# Tuning a nanobody against the flagellar protein FlbD

Here is our target sequence, from the flagellar protein FlbD: MIAVTRRNGTCFALNPDLIERVEATPDTVITLVGGTRYVVTESVEQVVAEVRDFRAAVISAADFVQHSPSQRAGLHAVRDSDI

And here is our starting nanobody: DVQLVESGGGLVQAGGSLRVSCAASGRTDILAFTGWFRQAPGKEREFVAAINLANGNTYYADSVKGRFTISRDSAKNTVYLQMNSLKPEDTAVYYCAAISFFQDIVDIGSTDWTYWGQGTQVTVSS

A model of the two together, with the target as the first chain:
């Protein structure tokens, strides 16, 4: 999930898989699939960076291998606390 | 699934410091946010602090900014709340909570978080 801030200062976590598009006009507008729209204080570049960071975290979590340290060494680093 | 266990609560004098911990176990790889809520007697549960586990960004309620610090130890799946300059108004049960990757929309300040601990009592005497 990514964190974004409404104009009124309230922050929410959003699943980026729901995002259809992100536009600047001049404010940043996130349009979800299904047509729901949020006006956010983050720039388009900030939203893109958060989506990248979230997707990197998901990929890292999916590489987790609980049965073999040698397999995990080849995948680099994403596991729960017991490396 | 995911279990959250708080520890480190206790009695402290006003102006003192205390650190509470939240240890996560189970499917901790699906967690997007970990945070702290508190509930004082006769009040609604309120947001205290959160950390985004993807990028380390932190979020605080206005009532605790500058006094409380949320941090993490990713190697231990543990999140900490360092509470400084404690006031009697900080007396509450402190709950650890987490948001999973699989939720769609969660207001950070709301109680709609995915997982909850059982709470730890913090008491600040005058």
């Amino acid at each position: 999930m990514i964190a974004v801030t409404r104009r009124n200062g309230t922050c929410f976590a959003l699943n980026p898989d729901l995002i259809e598009r992100v536009e600047a006009t001049p404010d940043t507008v996130i349009t979800l699939v299904g047509g729901t729209r949020y006006v956010v204080t983050e720039s388009v570049e900030q939203v893109v960076a958060e989506v990248r960071d979230f997707r990197a975290a998901v990929i890292s979590a999916a590489d987790f291998v609980q049965h073999s340290p040698s397999q995990r060494a080849g995948l680099h680093a994403v596991r729960d606390s017991d490396i | 699934d995911v279990q959250l266990v708080e520890s480190g609560g206790g009695l402290v004098q006003a102006g003192g410091s205390l650190r509470v911990s939240c240890a996560a176990s189970g499917r901790t790889d699906i967690l997007a946010f970990t945070g702290w809520f508190r509930q004082a007697p006769g009040k609604e549960r309120e947001f205290v602090a959160a950390i985004n586990l993807a990028n380390g960004n932190t979020y605080y309620a206005d009532s605790v900014k500058g006094r409380f610090t949320i941090s993490r130890d990713s190697a231990k799946n543990t999140v900490y709340l360092q509470m400084n300059s404690l006031k009697p108004e900080d007396t509450a049960v402190y709950y650890c909570a987490a948001i999973s990757f699989f939720q769609d929309i969660v207001d950070i300040g709301s109680t709609d978080w995915t997982y909850w601990g059982q709470g730890t009592q913090v008491t600040v005497s005058s």

The site spans FlbD's N-terminal strands and a helical face around Phe54. The binder's CDR3 loop makes backbone hydrogen bonds with target Cys11, Ala13 and Asn15, while side chains from CDR1 and CDR3 gather around target Met1. Numbering is sequential along each chain, with no antibody scheme.

All structures and binding effects here are computed estimates, untested by experiment. Each round edits the best design so far, which we call the parent sequence.

## Q103A

We begin with Q103A in CDR3, and predicted binding is improved. Alanine keeps the glutamine's contact with target Met1 and adds a backbone hydrogen bond to target Asn15, perhaps because a smaller side chain lets the loop settle closer. Binder Asp29 also meets target Ala61. We carry Ala103 forward.

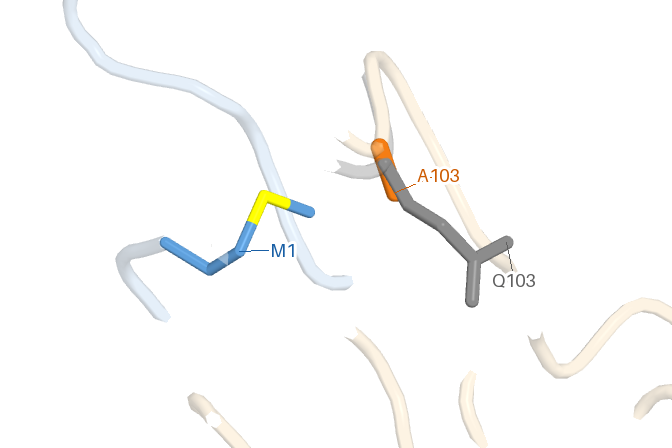
Q103A beside target Met1, with the old side chain gray, the new one orange and the target blue. Throughout, dashed lines are the polar contacts of just the one model drawn; the text goes by what most predictions agree on, which may be fewer bonds.

## I30H

With I30H in CDR1, predicted binding is essentially unchanged. Neither side chain makes lasting contact with FlbD, which probably explains the indifference. The parent sequence keeps Ile30.

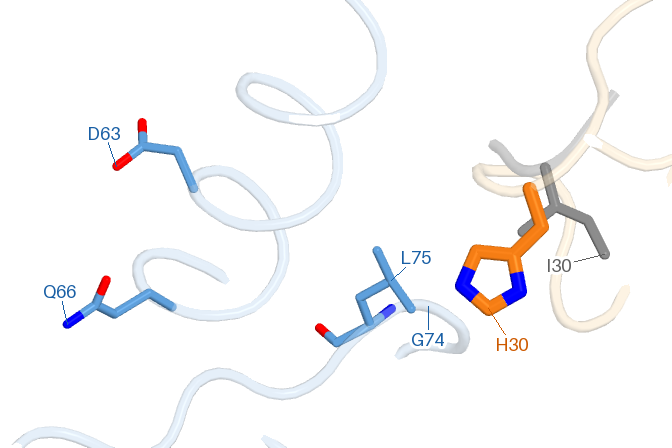
I30H with target Asp63, Gln66, Gly74 and Leu75.

## V106F

V106F in CDR3 is predicted to impair binding severely. Valine pairs its backbone with target Ala13, whereas the variant cannot be placed reliably on FlbD. A phenyl ring may be too bulky for this close pairing, and we keep valine.

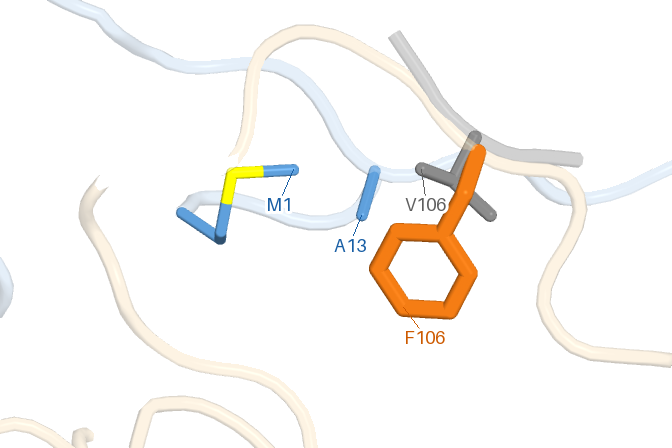
V106F with target Met1 and Ala13.

## A103Y

Next comes A103Y, and the modelled interaction gets much weaker. Alanine rests against target Met1 and bonds through its backbone to Asn15; with tyrosine, no dependable complex emerges. Alanine outperforms both glutamine and tyrosine, suggesting that space here is tight, and it stays.

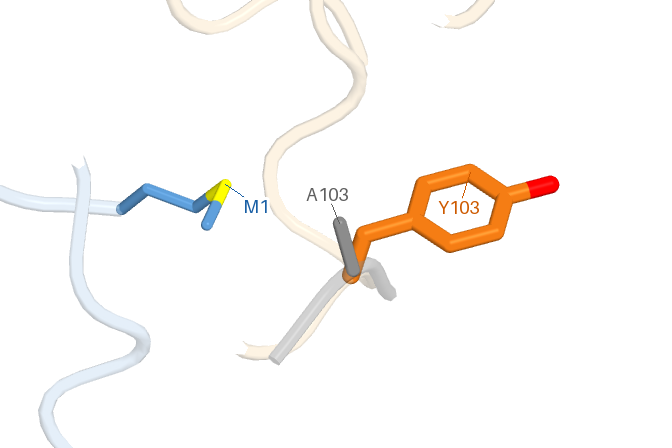
A103Y beside target Met1.

## D29A and A103Y

Pairing D29A with A103Y also leaves predicted binding greatly reduced. In the parent sequence, these positions touch target Ala61, Met1 and Asn15, but the variant's placement is uncertain. Tyrosine alone does similar damage, so this discarded pair says little about D29A.

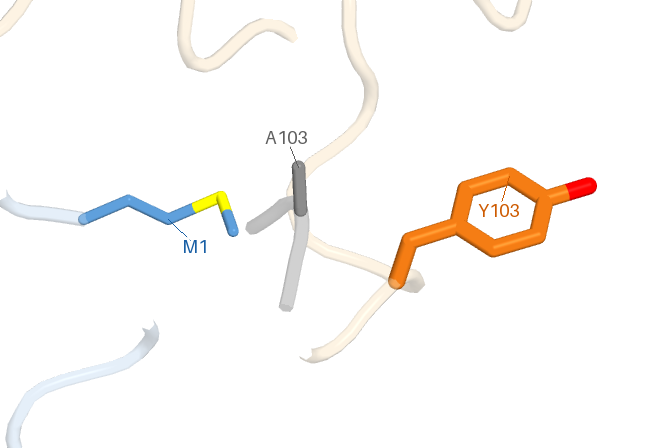
The A103Y replacement with target Met1.

## A54V, F101R and D104V

Together, A54V, F101R and D104V are expected to reduce affinity sharply. Beforehand, binder Ala54 grazes the target helix, Phe101 lies against target Phe54 and Val58, and Asp104 meets target Asn15 and Leu18. Afterwards, there is no trustworthy arrangement. Arginine's charge may suit that hydrophobic helix patch poorly, but we cannot isolate it. We keep none of them.

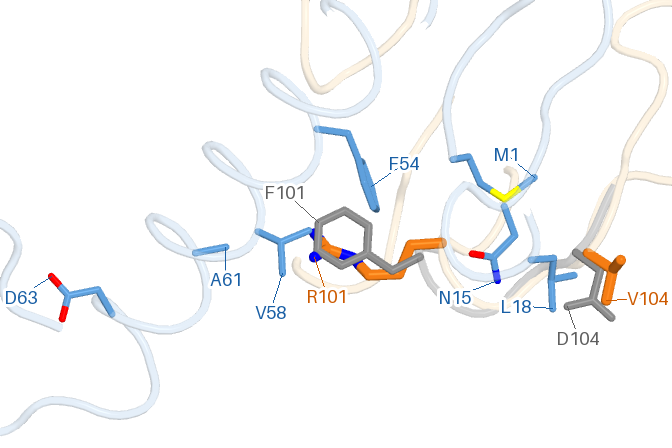
D104V and F101R with target Asn15, Leu18, Phe54 and Val58.

## A54M, F102H and D104Y

The combination of A54M, F102H and D104Y makes the modelled interaction far weaker and is dropped. Methionine reaches target Met1, Phe54 and Ala57, histidine skims target Asn15 as phenylalanine does, and tyrosine preserves the aspartate's contacts. Binder Asp29 loses target Ala61, but the contacts hardly explain so large a decline.

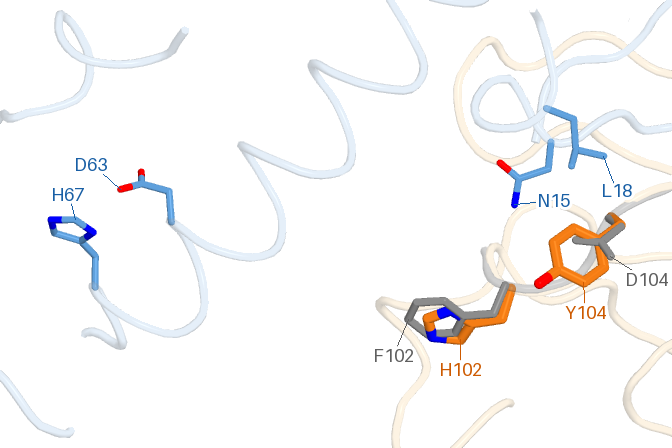
D104Y and F102H with target Asn15, Leu18, Asp63 and His67.

## R27K and F33Y

In CDR1, R27K and F33Y are predicted to impair binding heavily. Binder Arg27 has no stable partner on FlbD, while Phe33 covers target Met1, Ala3 and Ala13. The variant finds no convincing fit, possibly because the added hydroxyl meets this nonpolar patch. The parent sequence stands.

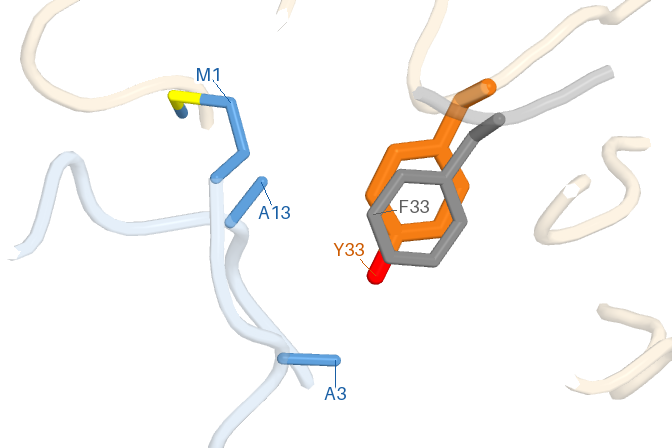
F33Y with target Met1, Ala3 and Ala13.

## A54V and D104K

Now take A54V with D104K: the modelled interaction gets stronger. In CDR2, valine sits against target Asp53, Phe54 and Ala57, which alanine only brushes. Lysine retains the backbone bond to target Asn15, though the Leu18 contact is absent in this model. Fuller packing on the helix is a plausible cause, but either replacement could contribute. Both go forward.

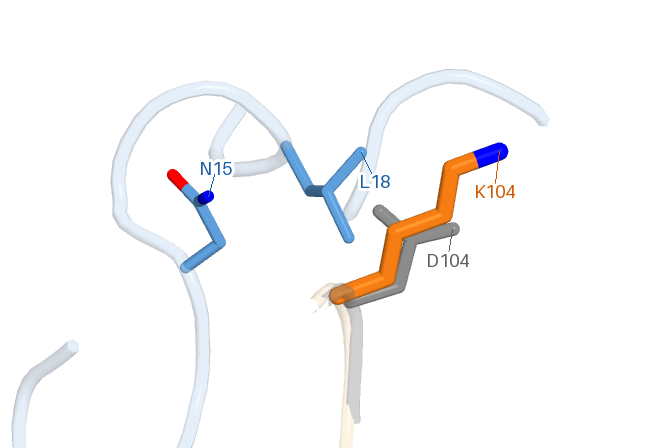
D104K with target Asn15 and Leu18.

## Y59F and F101I

Y59F and F101I are expected to enhance affinity, and both join the parent sequence. Without its hydroxyl, binder residue 59 touches target Ala3 as well as Cys11, a good chemical match for a nonpolar ring. Binder Ile101 keeps target Phe54 and the backbone bond to Asn15, but gives up Ala57 and Val58. Elsewhere, binder Ile105 gains target Tyr38 and binder Asp29 loses target Ala61. Fit may matter more here than broad coverage of the helix.

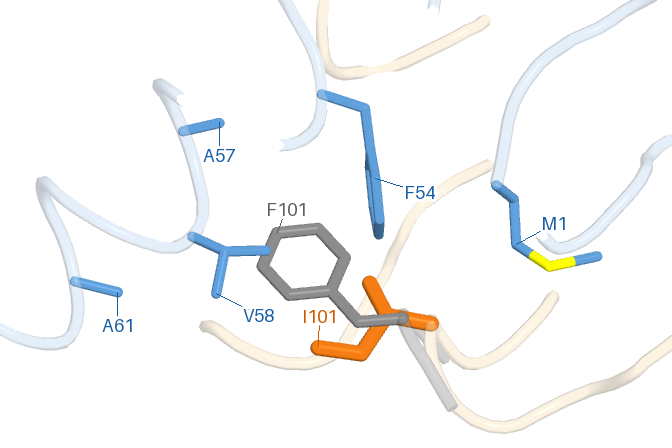
F101I with target Met1, Phe54, Ala57, Val58 and Ala61.

## F33V and I99L

With F33V and I99L, predicted binding is greatly reduced. Both original side chains press against target Met1, and the variant has no reliable binding geometry. Removing the ring and reshaping its partner may break up that hydrophobic cluster. We retain Phe33 and Ile99.

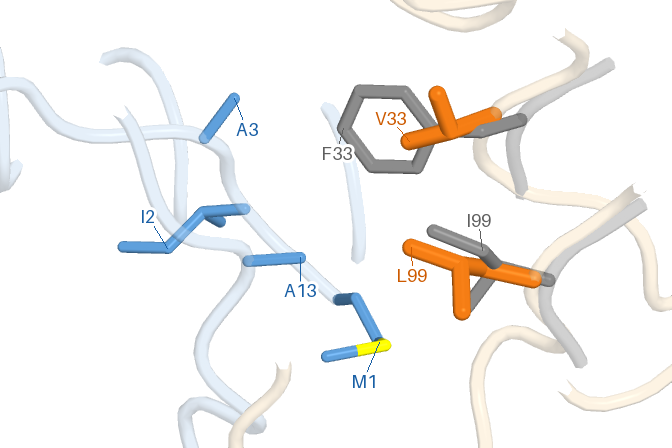
F33V and I99L with target Met1, Ile2, Ala3 and Ala13.

## I101S and D107S

I101S and D107S weaken the modelled interaction drastically, leaving its geometry unresolved. Serine offers neither isoleucine's hydrophobic surface for target Phe54 nor aspartate's charge for the salt bridge to target Arg6. Either loss could be responsible, and neither replacement stays.

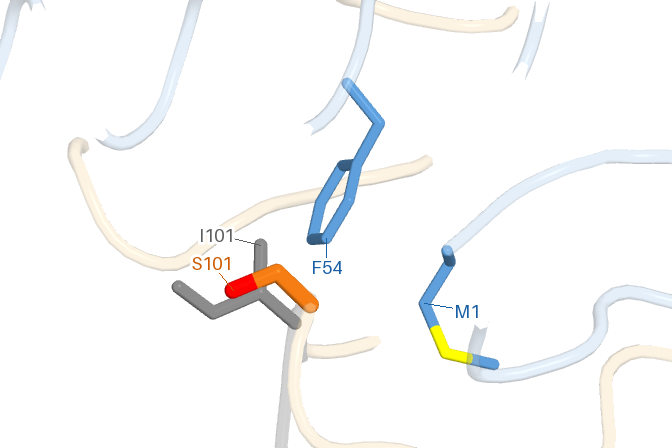
I101S overlaid on the parent's pose, with target Met1 and Phe54.

## V54L, F59Y and V106A

This round combines V54L, F59Y and V106A, and expected affinity falls steeply. The original residues engage the target's helix, its Ala3 and Cys11, and its Ala13 backbone, respectively. With all three changed and no credible complex, we cannot assign blame. We return to the parent sequence.

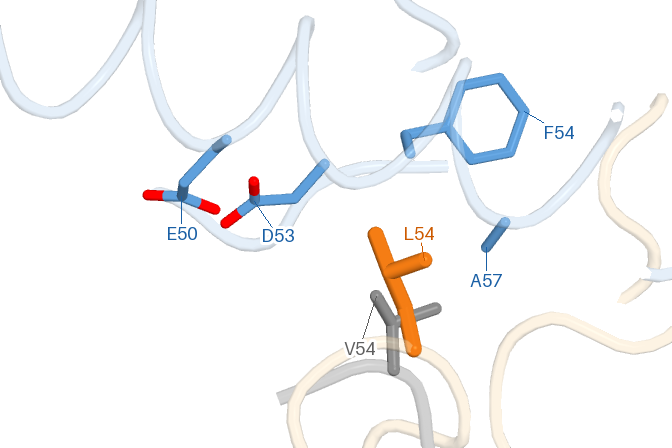
V54L with target Glu50, Asp53, Phe54 and Ala57.

## D29A, N57R and D107E

D29A, N57R and D107E are together predicted to improve binding. Where binder Asn57 has no consistent partner, arginine hydrogen-bonds to target Thr5 and forms a salt bridge with target Glu42. Glutamate preserves the bridge to target Arg6. Binder Ala29 just grazes target Ala61, and binder Ile105 loses target Tyr38. The arginine's new polar contacts are a likely explanation, though it is never tested alone. We adopt all three.

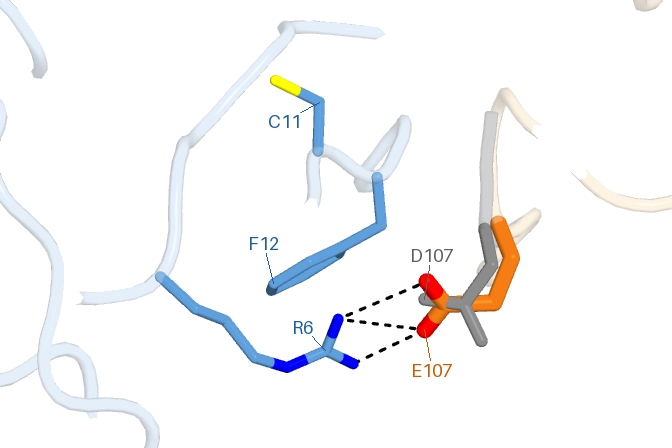
D107E with target Arg6, Cys11 and Phe12.

## V54T and K104R

After V54T and K104R, predicted binding is about the same. Threonine, shaped like valine, holds target Asp53 and Phe54 but loses Ala57. Arginine meets target Asn15 and Leu18, as lysine now does, and binder Ile105 regains target Tyr38. These small shifts may cancel out. The parent sequence stays.

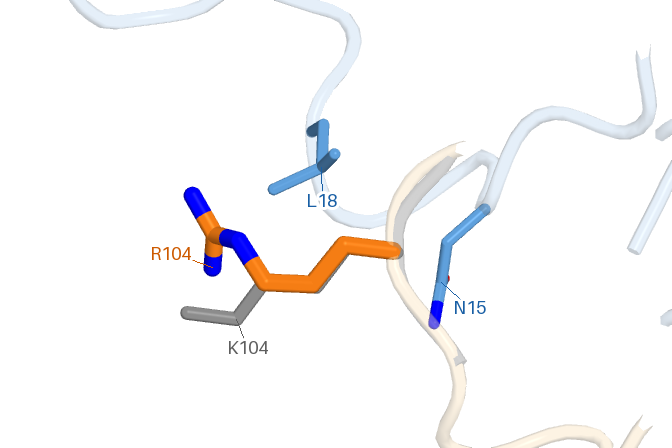
K104R with target Asn15 and Leu18.

## K104W and V106I

K104W and V106I leave expected affinity effectively level. The backbone bonds to target Asn15 and Ala13 both survive, and tryptophan leans on target Asn15 and Leu18. Position 104 may tolerate variety because its hydrogen bond uses the main chain, while isoleucine preserves valine's branching. Neither is adopted.

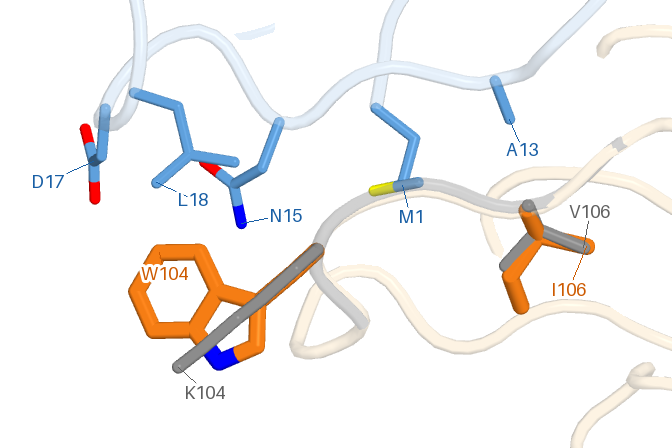
K104W and V106I with target Met1, Ala13, Asn15 and Leu18.

## R57K and E107L

With R57K and E107L, the modelled interaction gets weaker. Lysine only just reaches target Glu42 and loses the bond to Thr5. Leucine trades the bridge to target Arg6 for glancing contact with target Thr10, Cys11 and Phe12. Losing both salt bridges probably explains the decline, and we keep Arg57 and Glu107.

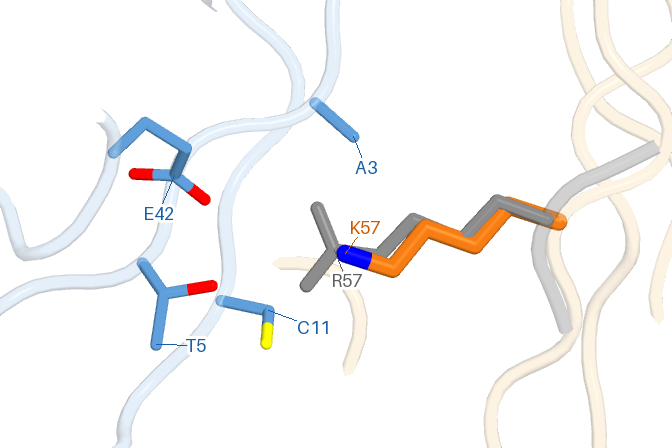
R57K with target Ala3, Thr5, Cys11 and Glu42.

## A32S, N55V and V106N

A32S, N55V and V106N are expected to reduce affinity dramatically. Originally, alanine contacts target Met1, asparagine brushes target Glu50, and valine pairs with target Ala13. The variant yields no clear binding mode and is set aside. Polar groups beside the target's nonpolar Met1 and Ala13 may be the trouble.

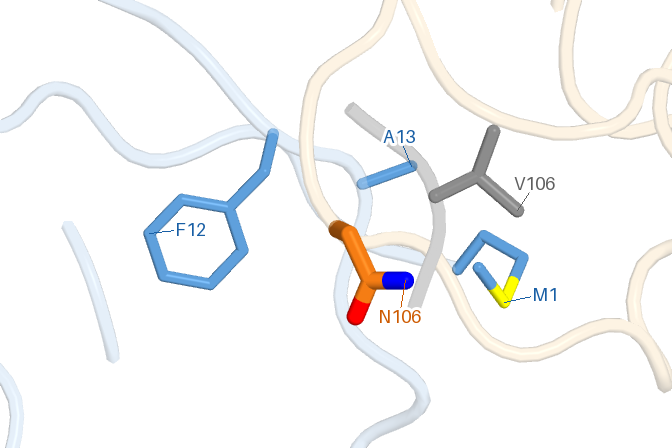
V106N overlaid on the parent's pose, with target Met1, Phe12 and Ala13.

## V106W and E107R

V106W with E107R makes predicted binding far poorer, and no reliable structure results. Tryptophan may crowd the pairing with target Ala13, while arginine would put like charges together where glutamate bridges to target Arg6. We keep neither.

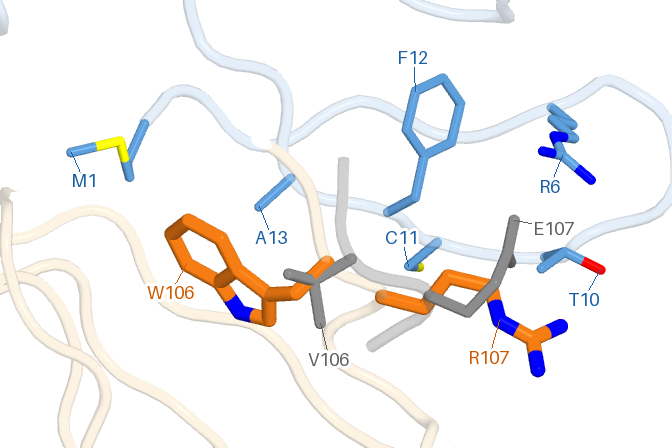
V106W and E107R with target Met1, Arg6, Phe12 and Ala13.

## The resulting design

The best design carries D29A, A54V, N57R, Y59F, F101I, Q103A, D104K and D107E. Its interface is modelled with confidence, and its predicted binding is greatly improved over the start.

Here is its sequence: DVQLVESGGGLVQAGGSLRVSCAASGRTAILAFTGWFRQAPGKEREFVAAINLVNGRTFYADSVKGRFTISRDSAKNTVYLQMNSLKPEDTAVYYCAAISIFAKIVEIGSTDWTYWGQGTQVTVSS

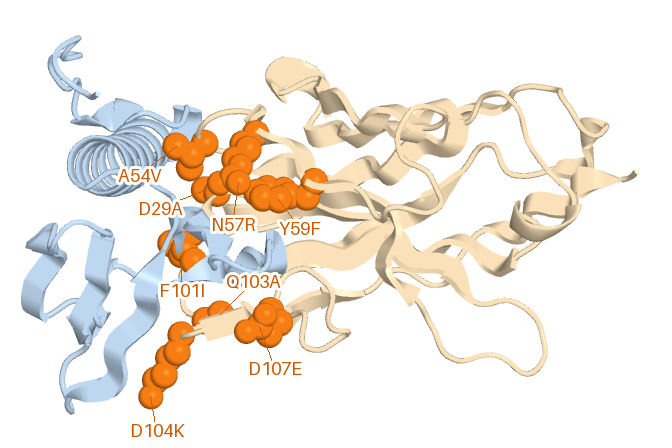
The whole complex, with FlbD pale blue, the binder pale orange and side chains changed from the start as orange spheres.

## What FlbD wants from a binder

The predictions favor a CDR3 whose backbone at positions 104, 106 and 108 pairs with target Asn15, Ala13 and Cys11. Along that stretch they prefer a small residue at 103 and valine or isoleucine at 106, while 104 accepts varied side chains.

They also favor hydrophobic support: binder Ala32, Phe33 and Ile99 around target Met1, binder Val54 and Ile101 against target Phe54, and binder Phe59, Ile105 and Ile108 over the strands. The preferred charges are arginine at binder 57 for target Glu42 and Thr5, and an acid at binder 107 for target Arg6.

The clearest thing to avoid is aromatic bulk at binder 103 or 106. Combined replacements also argue, less directly, against polar side chains at binder 32, 33 or 101, and against giving up the salt bridges.